Scientist: The surface this nanobody covers is a patch of loops, strands and helix that includes the C-terminal tail of a type II toxin-antitoxin system HicA family toxin.

The target sequence is: MARFQAWLGNTGVEHTKHNNGFHVVLRLPDGRMIDCWPSTRKWQLRGQKISRSGKALHDLVRQSLRPWS

The starting nanobody is: EVQLVESGGGLVQPGGSLRLSCAASGFTFDDNNIIGWVRRAPGKGEELVARLILRTGTTSYADSVKGRFTISADISKNTAYLQMNSLRVEDTAVYYCAKRDIPKGITGRYKSYWGQGTLVTVSS

Folding the sequences together gives this model.
């Protein structure tokens, strides 16, 4: 929870928190959405399988936030 | 071959308007595309001024142009637009149309395509 929240704040990615922070929806600049359940360390890019890889989540979000140039 | 060709740039006085066009060829705009307008001015670097996500119709704008610029697309003409109103000297730049393809899956990479740019000069 605390590590996820710190990471989330540091990225500046658009998000909404639900269920008292147990469910967080990330809204990528490309319009894709990611469902996150930080307490169980699960996430899902909508349309894909659930993942537990924190590295894959971080890489996906950072790539989506890169400048267009 | 994917091409983006910008047009509509030119010289305009402060307070004037221009409409930029971005004609696409070699592909058809679809829901996997994001369209952007990026400008480069001397000494300022690159700025993404407008973005349109075709899948959702969502637009966003740089704070410097909000309320003055409008991005749109006409899919039937395979063309994107930037309407620029209330132009200021600070808007002087080369304007590039850009397309970004949204990656498939979680491990794919963005692929970006750029036009050659059109010059907009705002001067009295």
């Amino acid at each position: 929870m605390a590590r996820f929240q710190a990471w989330l704040g540091n990225t500046g990615v658009e998000h909404t928190k639900h269920n008292n922070g147990f469910h967080v929806v990330l809204r990528l600049p490309d319009g894709r959405m990611i469902d996150c359940w930080p307490s169980t360390r699960k996430w899902q890019l909508r349309g894909q399988k659930i993942s537990r890889s924190g590295k894959a989540l971080h890489d996906l979000v950072r790539q989506s936030l890169r400048p267009w140039s | 071959e994917v091409q983006l060709v910008e047009s509509g740039g030119g010289l305009v006085q402060p307070g004037g308007s221009l409409r930029l066009s971005c004609a696409a060829s070699g592909f058809t705009f679809d829901d996997n595309n994001i369209i952007g307008w990026v400008r480069r001015a001397p000494g300022k670097g690159e700025e993404l001024v407008a973005r349109l996500i075709l899948r959702t119709g969502t637009t966003s704008y740089a704070d410097s142009v909000k309320g003055r610029f409008t991005i749109s697309a006409d899919i039937s003409k395979n063309t994107a637009y930037l309407q620029m109103n209330s132009l200021r000297v600070e808007d002087t730049a080369v304007y590039y149309c850009a397309k970004r393809d949204i990656p498939k899956g979680i491990t794919g990479r963005y692929k970006s395509y750029w036009g050659q740019g059109t010059l907009v000069t705002v001067s009295s």

How do they meet?

Colleague: The binder's CDRs gather around target P29, D30 and R32, with CDR3 reaching on to W43, L45, Q63 and S64. Framework and CDR residues together surround W68 in the target's tail. Numbering is sequential along each chain, with no antibody scheme. Every structure and binding effect here is computed rather than measured.

Scientist: Call the best design so far the baseline. What is your estimate of how the binder mutation T58W affects binding?

Colleague: It preserves it, by this estimate. T58 in CDR2 has no stable contact, while tryptophan rests against target R27, and binder R109 picks up target Q63. The extra contact brings no clear advantage, so T58 stays.

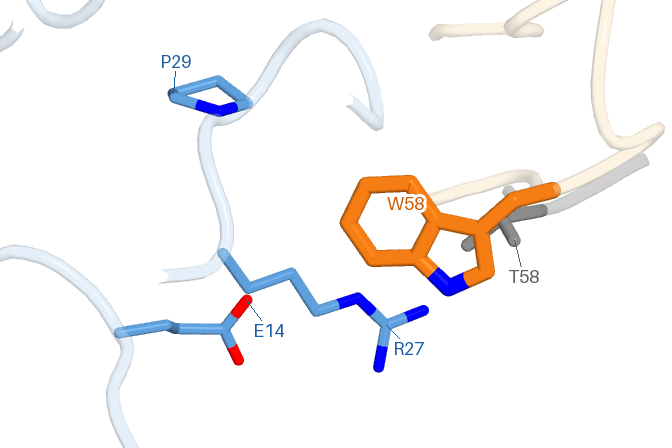
Binder T58W near target E14, R27 and P29, with the old side chain gray, the new one orange and target residues blue. In every panel, a dashed line is a polar contact in that particular model; some don't hold up in repeat predictions, and the text doesn't count them.

Scientist: Any binding benefit from R55I with A98M?

Colleague: None, the pair is a predicted liability. R55 in CDR2 only grazes target G31 and R32, while A98 in CDR3 sits against target W68. The variant cannot be placed reliably. Methionine may crowd W68, but the two mutations cannot be judged separately. Neither is kept.

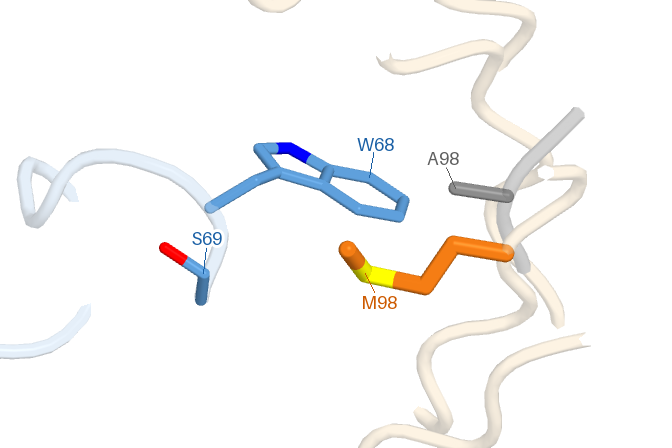
Binder A98M with target W68 and S69.

Scientist: Tighter or looser binding after R100L?

Colleague: Neither, really, as modelled. R100 in CDR3 hydrogen-bonds to the backbone of target R66 and P67 and lies against W68. Leucine gives up those bonds and packs against P67 and W68, while binder I106 and Y110 gain contacts with target Q48 and P67, respectively. Packing may compensate for the lost bonds. R100 stays.

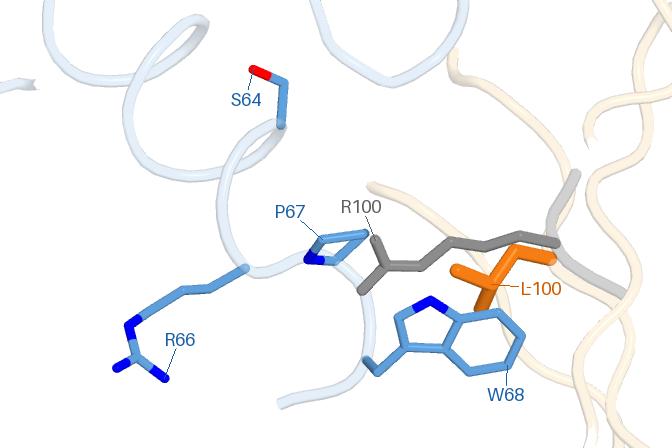
Binder R100L with target S64, R66, P67 and W68.

Scientist: What is the expected affinity change for I102Q?

Colleague: A predicted decrease, so it is dropped. I102 in CDR3 lies against target D30 and R32, and the glutamine design has no dependable pose. Even charged residues offer carbon atoms to pack against, which probably suits isoleucine better than a polar amide.

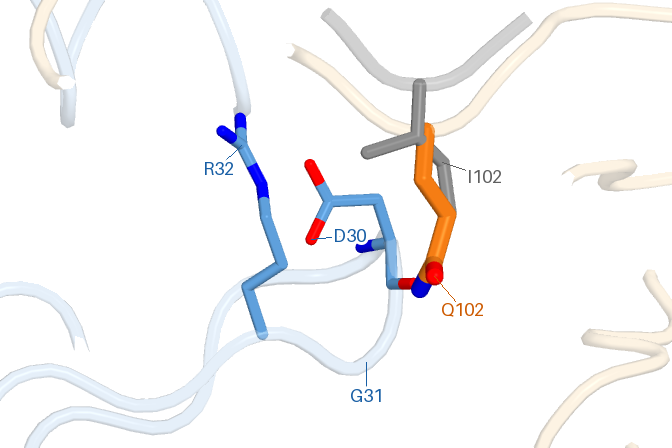
Binder I102Q, laid onto the earlier design's pose, with target D30, G31 and R32.

Scientist: How does R55Q compare with the baseline in affinity?

Colleague: It matches closely in the prediction. Arginine's glancing contact with target G31 and R32 gives way to no lasting contact, suggesting that the positive charge contributes little here. The baseline is unchanged.

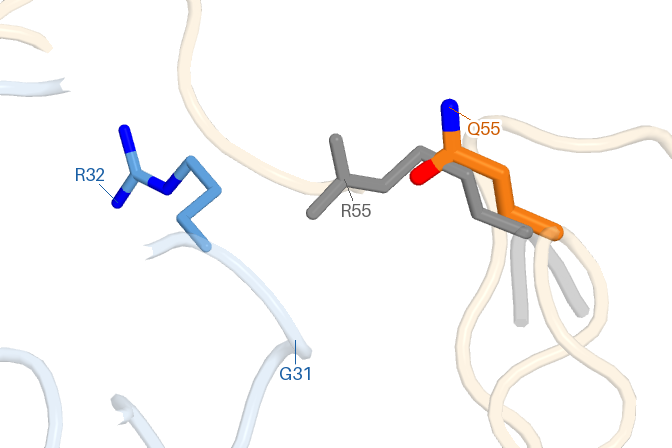
Binder R55Q with target G31 and R32.

Scientist: Would you estimate that I53V strengthens, weakens or preserves binding?

Colleague: Strengthens, by this estimate. This CDR2 position presses against target D30 with either side chain, and binder R55 now settles against target G31. Valine is one carbon smaller and may let the two loops fit together more closely. I53V joins the baseline.

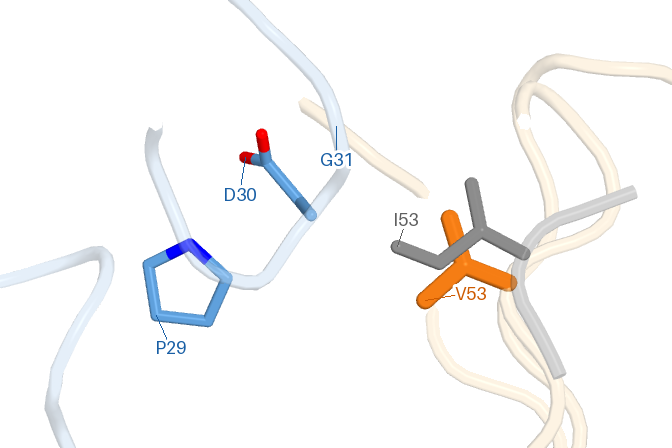
Binder I53V with target P29, D30 and G31.

Scientist: Does R51Y bring any binding benefit?

Colleague: No benefit and no harm are predicted. R51 in CDR2 hydrogen-bonds to the backbone of target P29, whereas tyrosine packs against P29 and W68. Binder W114 gains contact with target W68, and binder R55 loses target G31. It looks like an even trade, and R51 stays.

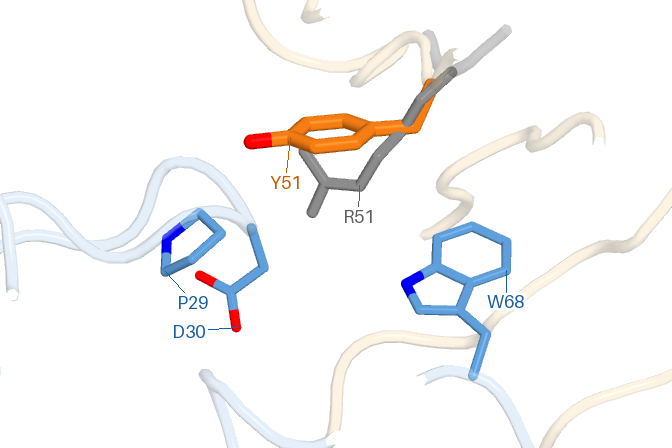
Binder R51Y with target P29, D30 and W68.

Scientist: Is binding tighter or looser with S112T?

Colleague: Much the same, as computed. S112 in CDR3 makes no consistent contact, and threonine, with its extra methyl group, only brushes target W68. The baseline stays as it is.

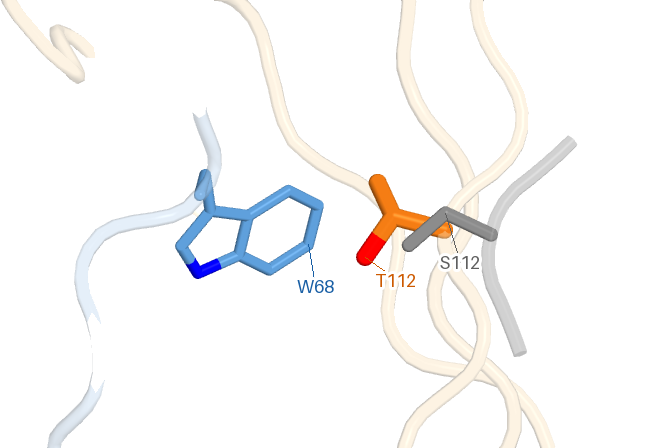
Binder S112T with target W68.

Scientist: What affinity change is expected from R55D?

Colleague: A decrease is expected. Arginine rests on target G31 and aspartate finds no stable partner, although binder R100, G105 and R109 gain contacts elsewhere. Other designs lose the G31 contact without penalty, and glutamine is tolerated at this position, so a negative charge near target D30 is the likelier problem. R55 stays.

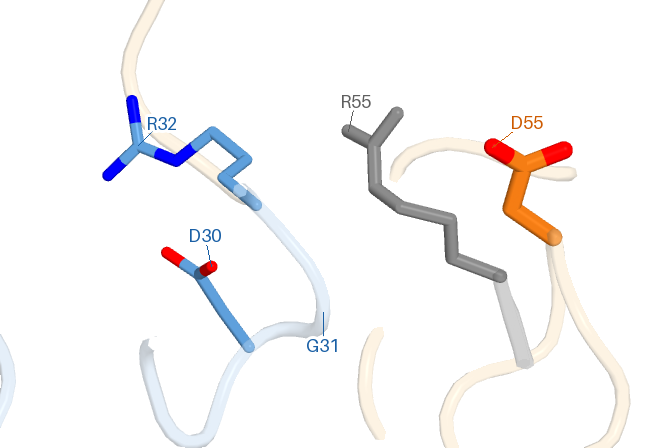
Binder R55D with target D30, G31 and R32.

Scientist: How does the design with I34M and I102W compare with the baseline?

Colleague: Its predicted affinity falls far short. I34 in CDR1 touches target D30 and W68, and binder I102 touches target D30 and R32. No trustworthy pose emerges for the variant. Longer or bulkier side chains may not fit around D30, but neither mutation can be singled out. Both are dropped.

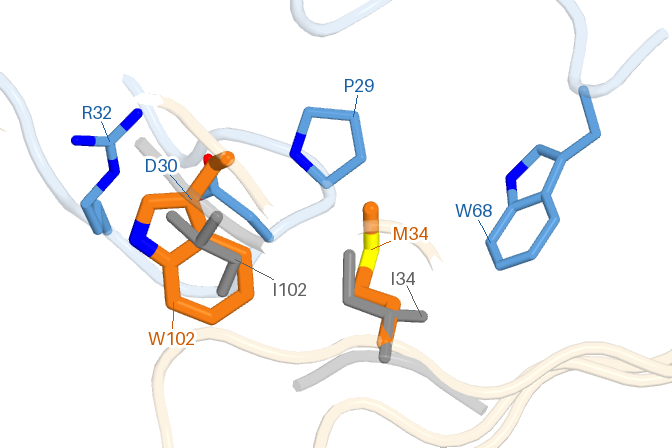
Binder I34M and I102W with target P29, D30, R32 and W68.

Scientist: What is your best estimate for I106V together with Y110L?

Colleague: They weaken binding greatly, by this estimate. In CDR3, I106 leans on target W43. Y110 hydrogen-bonds to target D30, packs against D30, Q63 and S64, and bonds to Q63 through its backbone. The variant's placement is uncertain. Valine shortens one side chain and leucine removes the other's ring and hydroxyl, so either could contribute. Neither is kept.

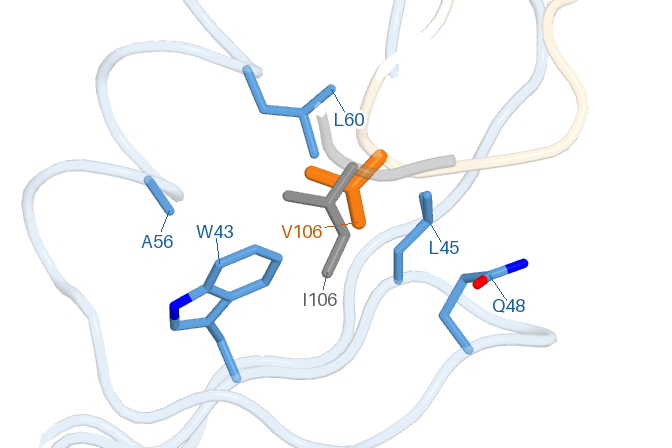
Binder I106V with target W43, L45, Q48, A56 and L60.

Scientist: Any benefit to binding from I35L?

Colleague: No predicted benefit, and no harm. Both isomers merely skim target W68 from CDR1, so the change in branching seems to matter little. Binder G105 gains a backbone hydrogen bond to target R32, but I35 stays.

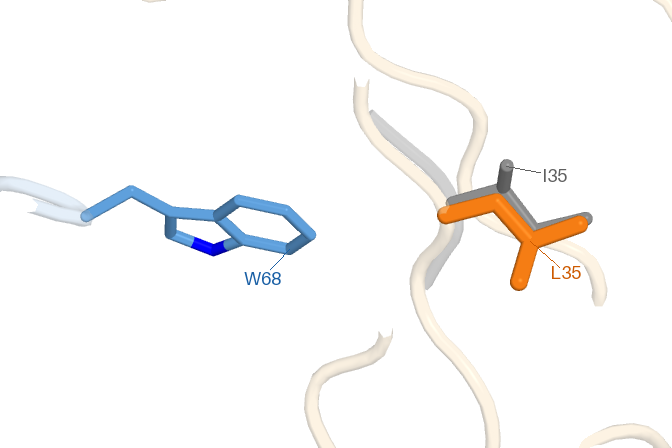
Binder I35L with target W68.

Scientist: Tighter or looser after Y110F?

Colleague: Looser, in the prediction. Phenylalanine keeps the packing against target D30, Q63 and S64 but lacks the hydroxyl that bonds to D30. The backbone bond to Q63 also goes, as do binder P103's backbone bond to target R32 and binder R55's contact with target G31. The hydroxyl probably helps hold CDR3 in position. Y110 stays.

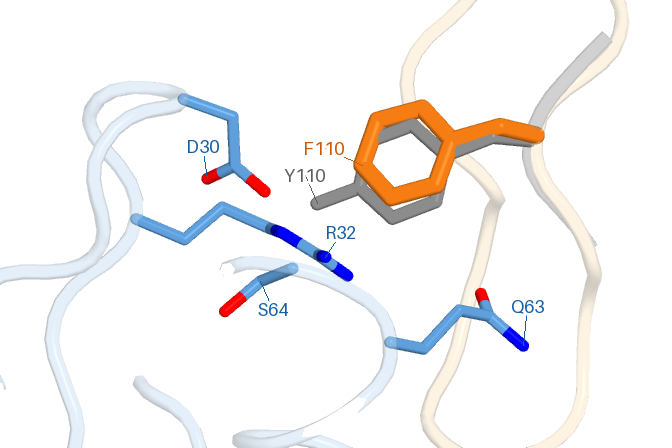
Binder Y110F with target D30, R32, Q63 and S64.

Scientist: What is the expected affinity change for T56D with S112T?

Colleague: A predicted increase. T56 in CDR2 hardly reaches target G31, whereas aspartate forms a salt bridge with target R27. Binder T112 again brushes target W68. Binder G105 gains its backbone bond to target R32 and binder W114 meets W68, while binder R55 loses G31. S112T alone is neutral, which points to T56D or the combination, without proving that the charge is responsible. Both mutations enter the baseline.

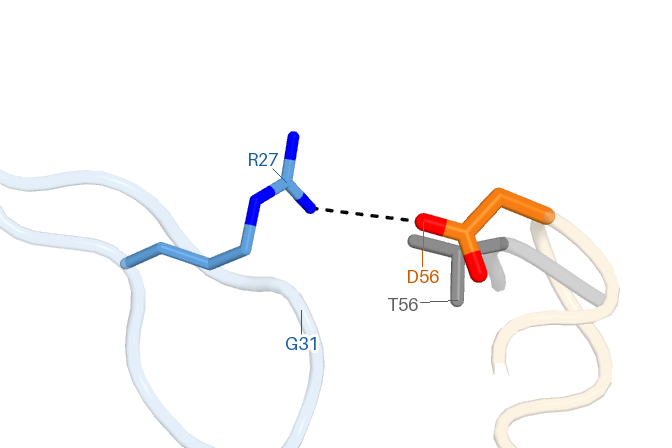
Binder T56D with target R27 and G31.

Scientist: How does I34V compare in affinity with that baseline?

Colleague: It outperforms it, as modelled, and is carried forward. Valine touches target D30 and W68 just as isoleucine does, so the contacts do not explain the gain. A smaller branched side chain may simply fit between them more easily.

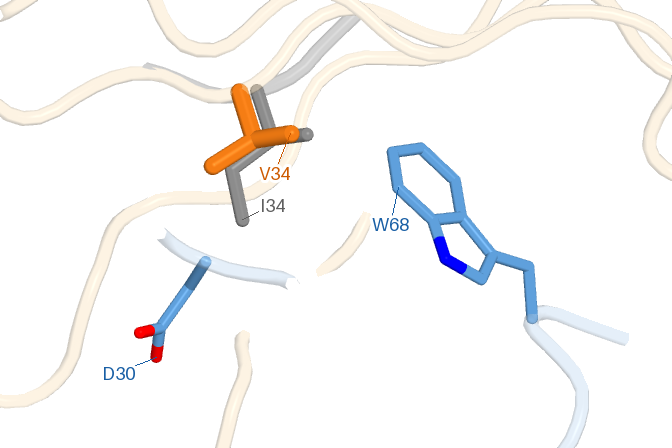
Binder I34V with target D30 and W68.

Scientist: By your estimate, does A98E strengthen, weaken or preserve binding?

Colleague: It weakens it severely, by this estimate. Alanine's methyl group sits against target W68, and the glutamate design yields no reliable arrangement. A longer, charged side chain would plausibly crowd the ring and be costly to bury. A98 stays.

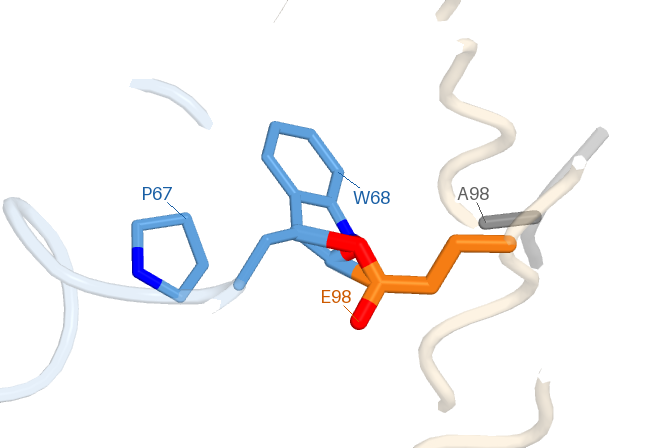
Binder A98E with target P67 and W68.

Scientist: Is there any binding benefit from D56S?

Colleague: Neither benefit nor harm is predicted. Serine loses the salt bridge to target R27 and makes no persistent contact. The bridge therefore seems dispensable, and the contacts leave the earlier gain from T56D with S112T unexplained. D56 stays.

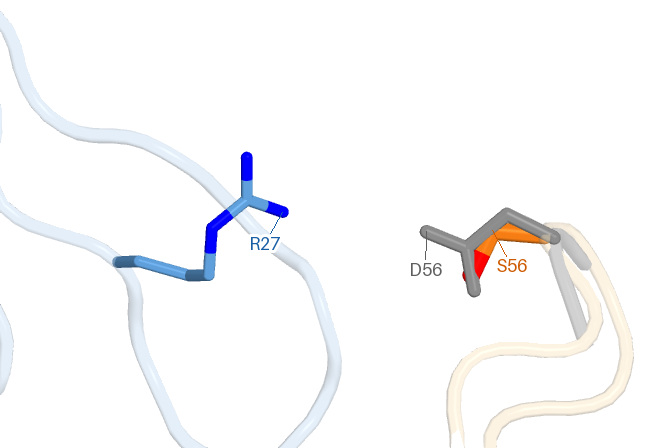
Binder D56S with target R27.

Scientist: Which design comes out best overall?

Colleague: The one carrying I34V, I53V, T56D and S112T. Its predicted binding is far better than the starting design's, with moderate confidence in the modelled interface.

Its sequence is: EVQLVESGGGLVQPGGSLRLSCAASGFTFDDNNVIGWVRRAPGKGEELVARLVLRDGTTSYADSVKGRFTISADISKNTAYLQMNSLRVEDTAVYYCAKRDIPKGITGRYKTYWGQGTLVTVSS

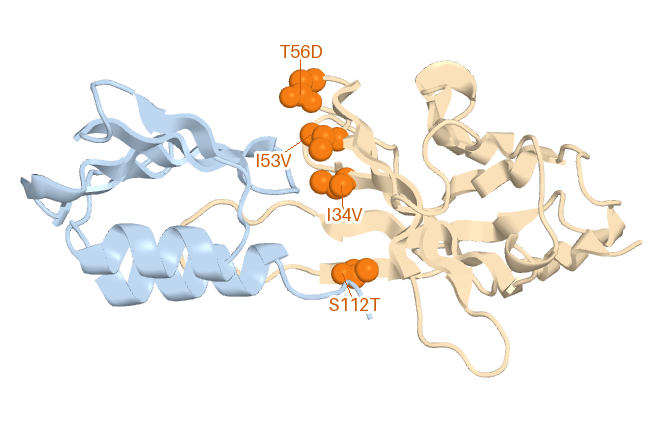
The whole final complex, with the target pale blue, the binder pale orange and side chains that differ from the start as orange spheres.

Scientist: What does this target want from a binder?

Colleague: The predictions favor compact, nonpolar packing around target D30 and W68: valine at binder positions 34 and 53, alanine at 98 and isoleucine at 102, with framework L48 and W114 also lining W68. They favor tyrosine at binder 110, whose ring meets the target helix while its hydroxyl bonds to D30. In the model, CDR3 also holds target R32 through backbone hydrogen bonds and sets I106 against target W43 and L45.

Binder positions 35, 51, 58, 100 and 112 each tolerate the substitution tried, and aspartate and serine serve about equally at 56. The predictions argue against a negative charge at 55 or 98, glutamine at 102 and loss of the hydroxyl at 110. Extra bulk at 34, 98 or 102 also looks unfavorable, though that rests mostly on paired mutations. Overall, they favor a comfortable fit around target D30 and W68 over simply adding contacts.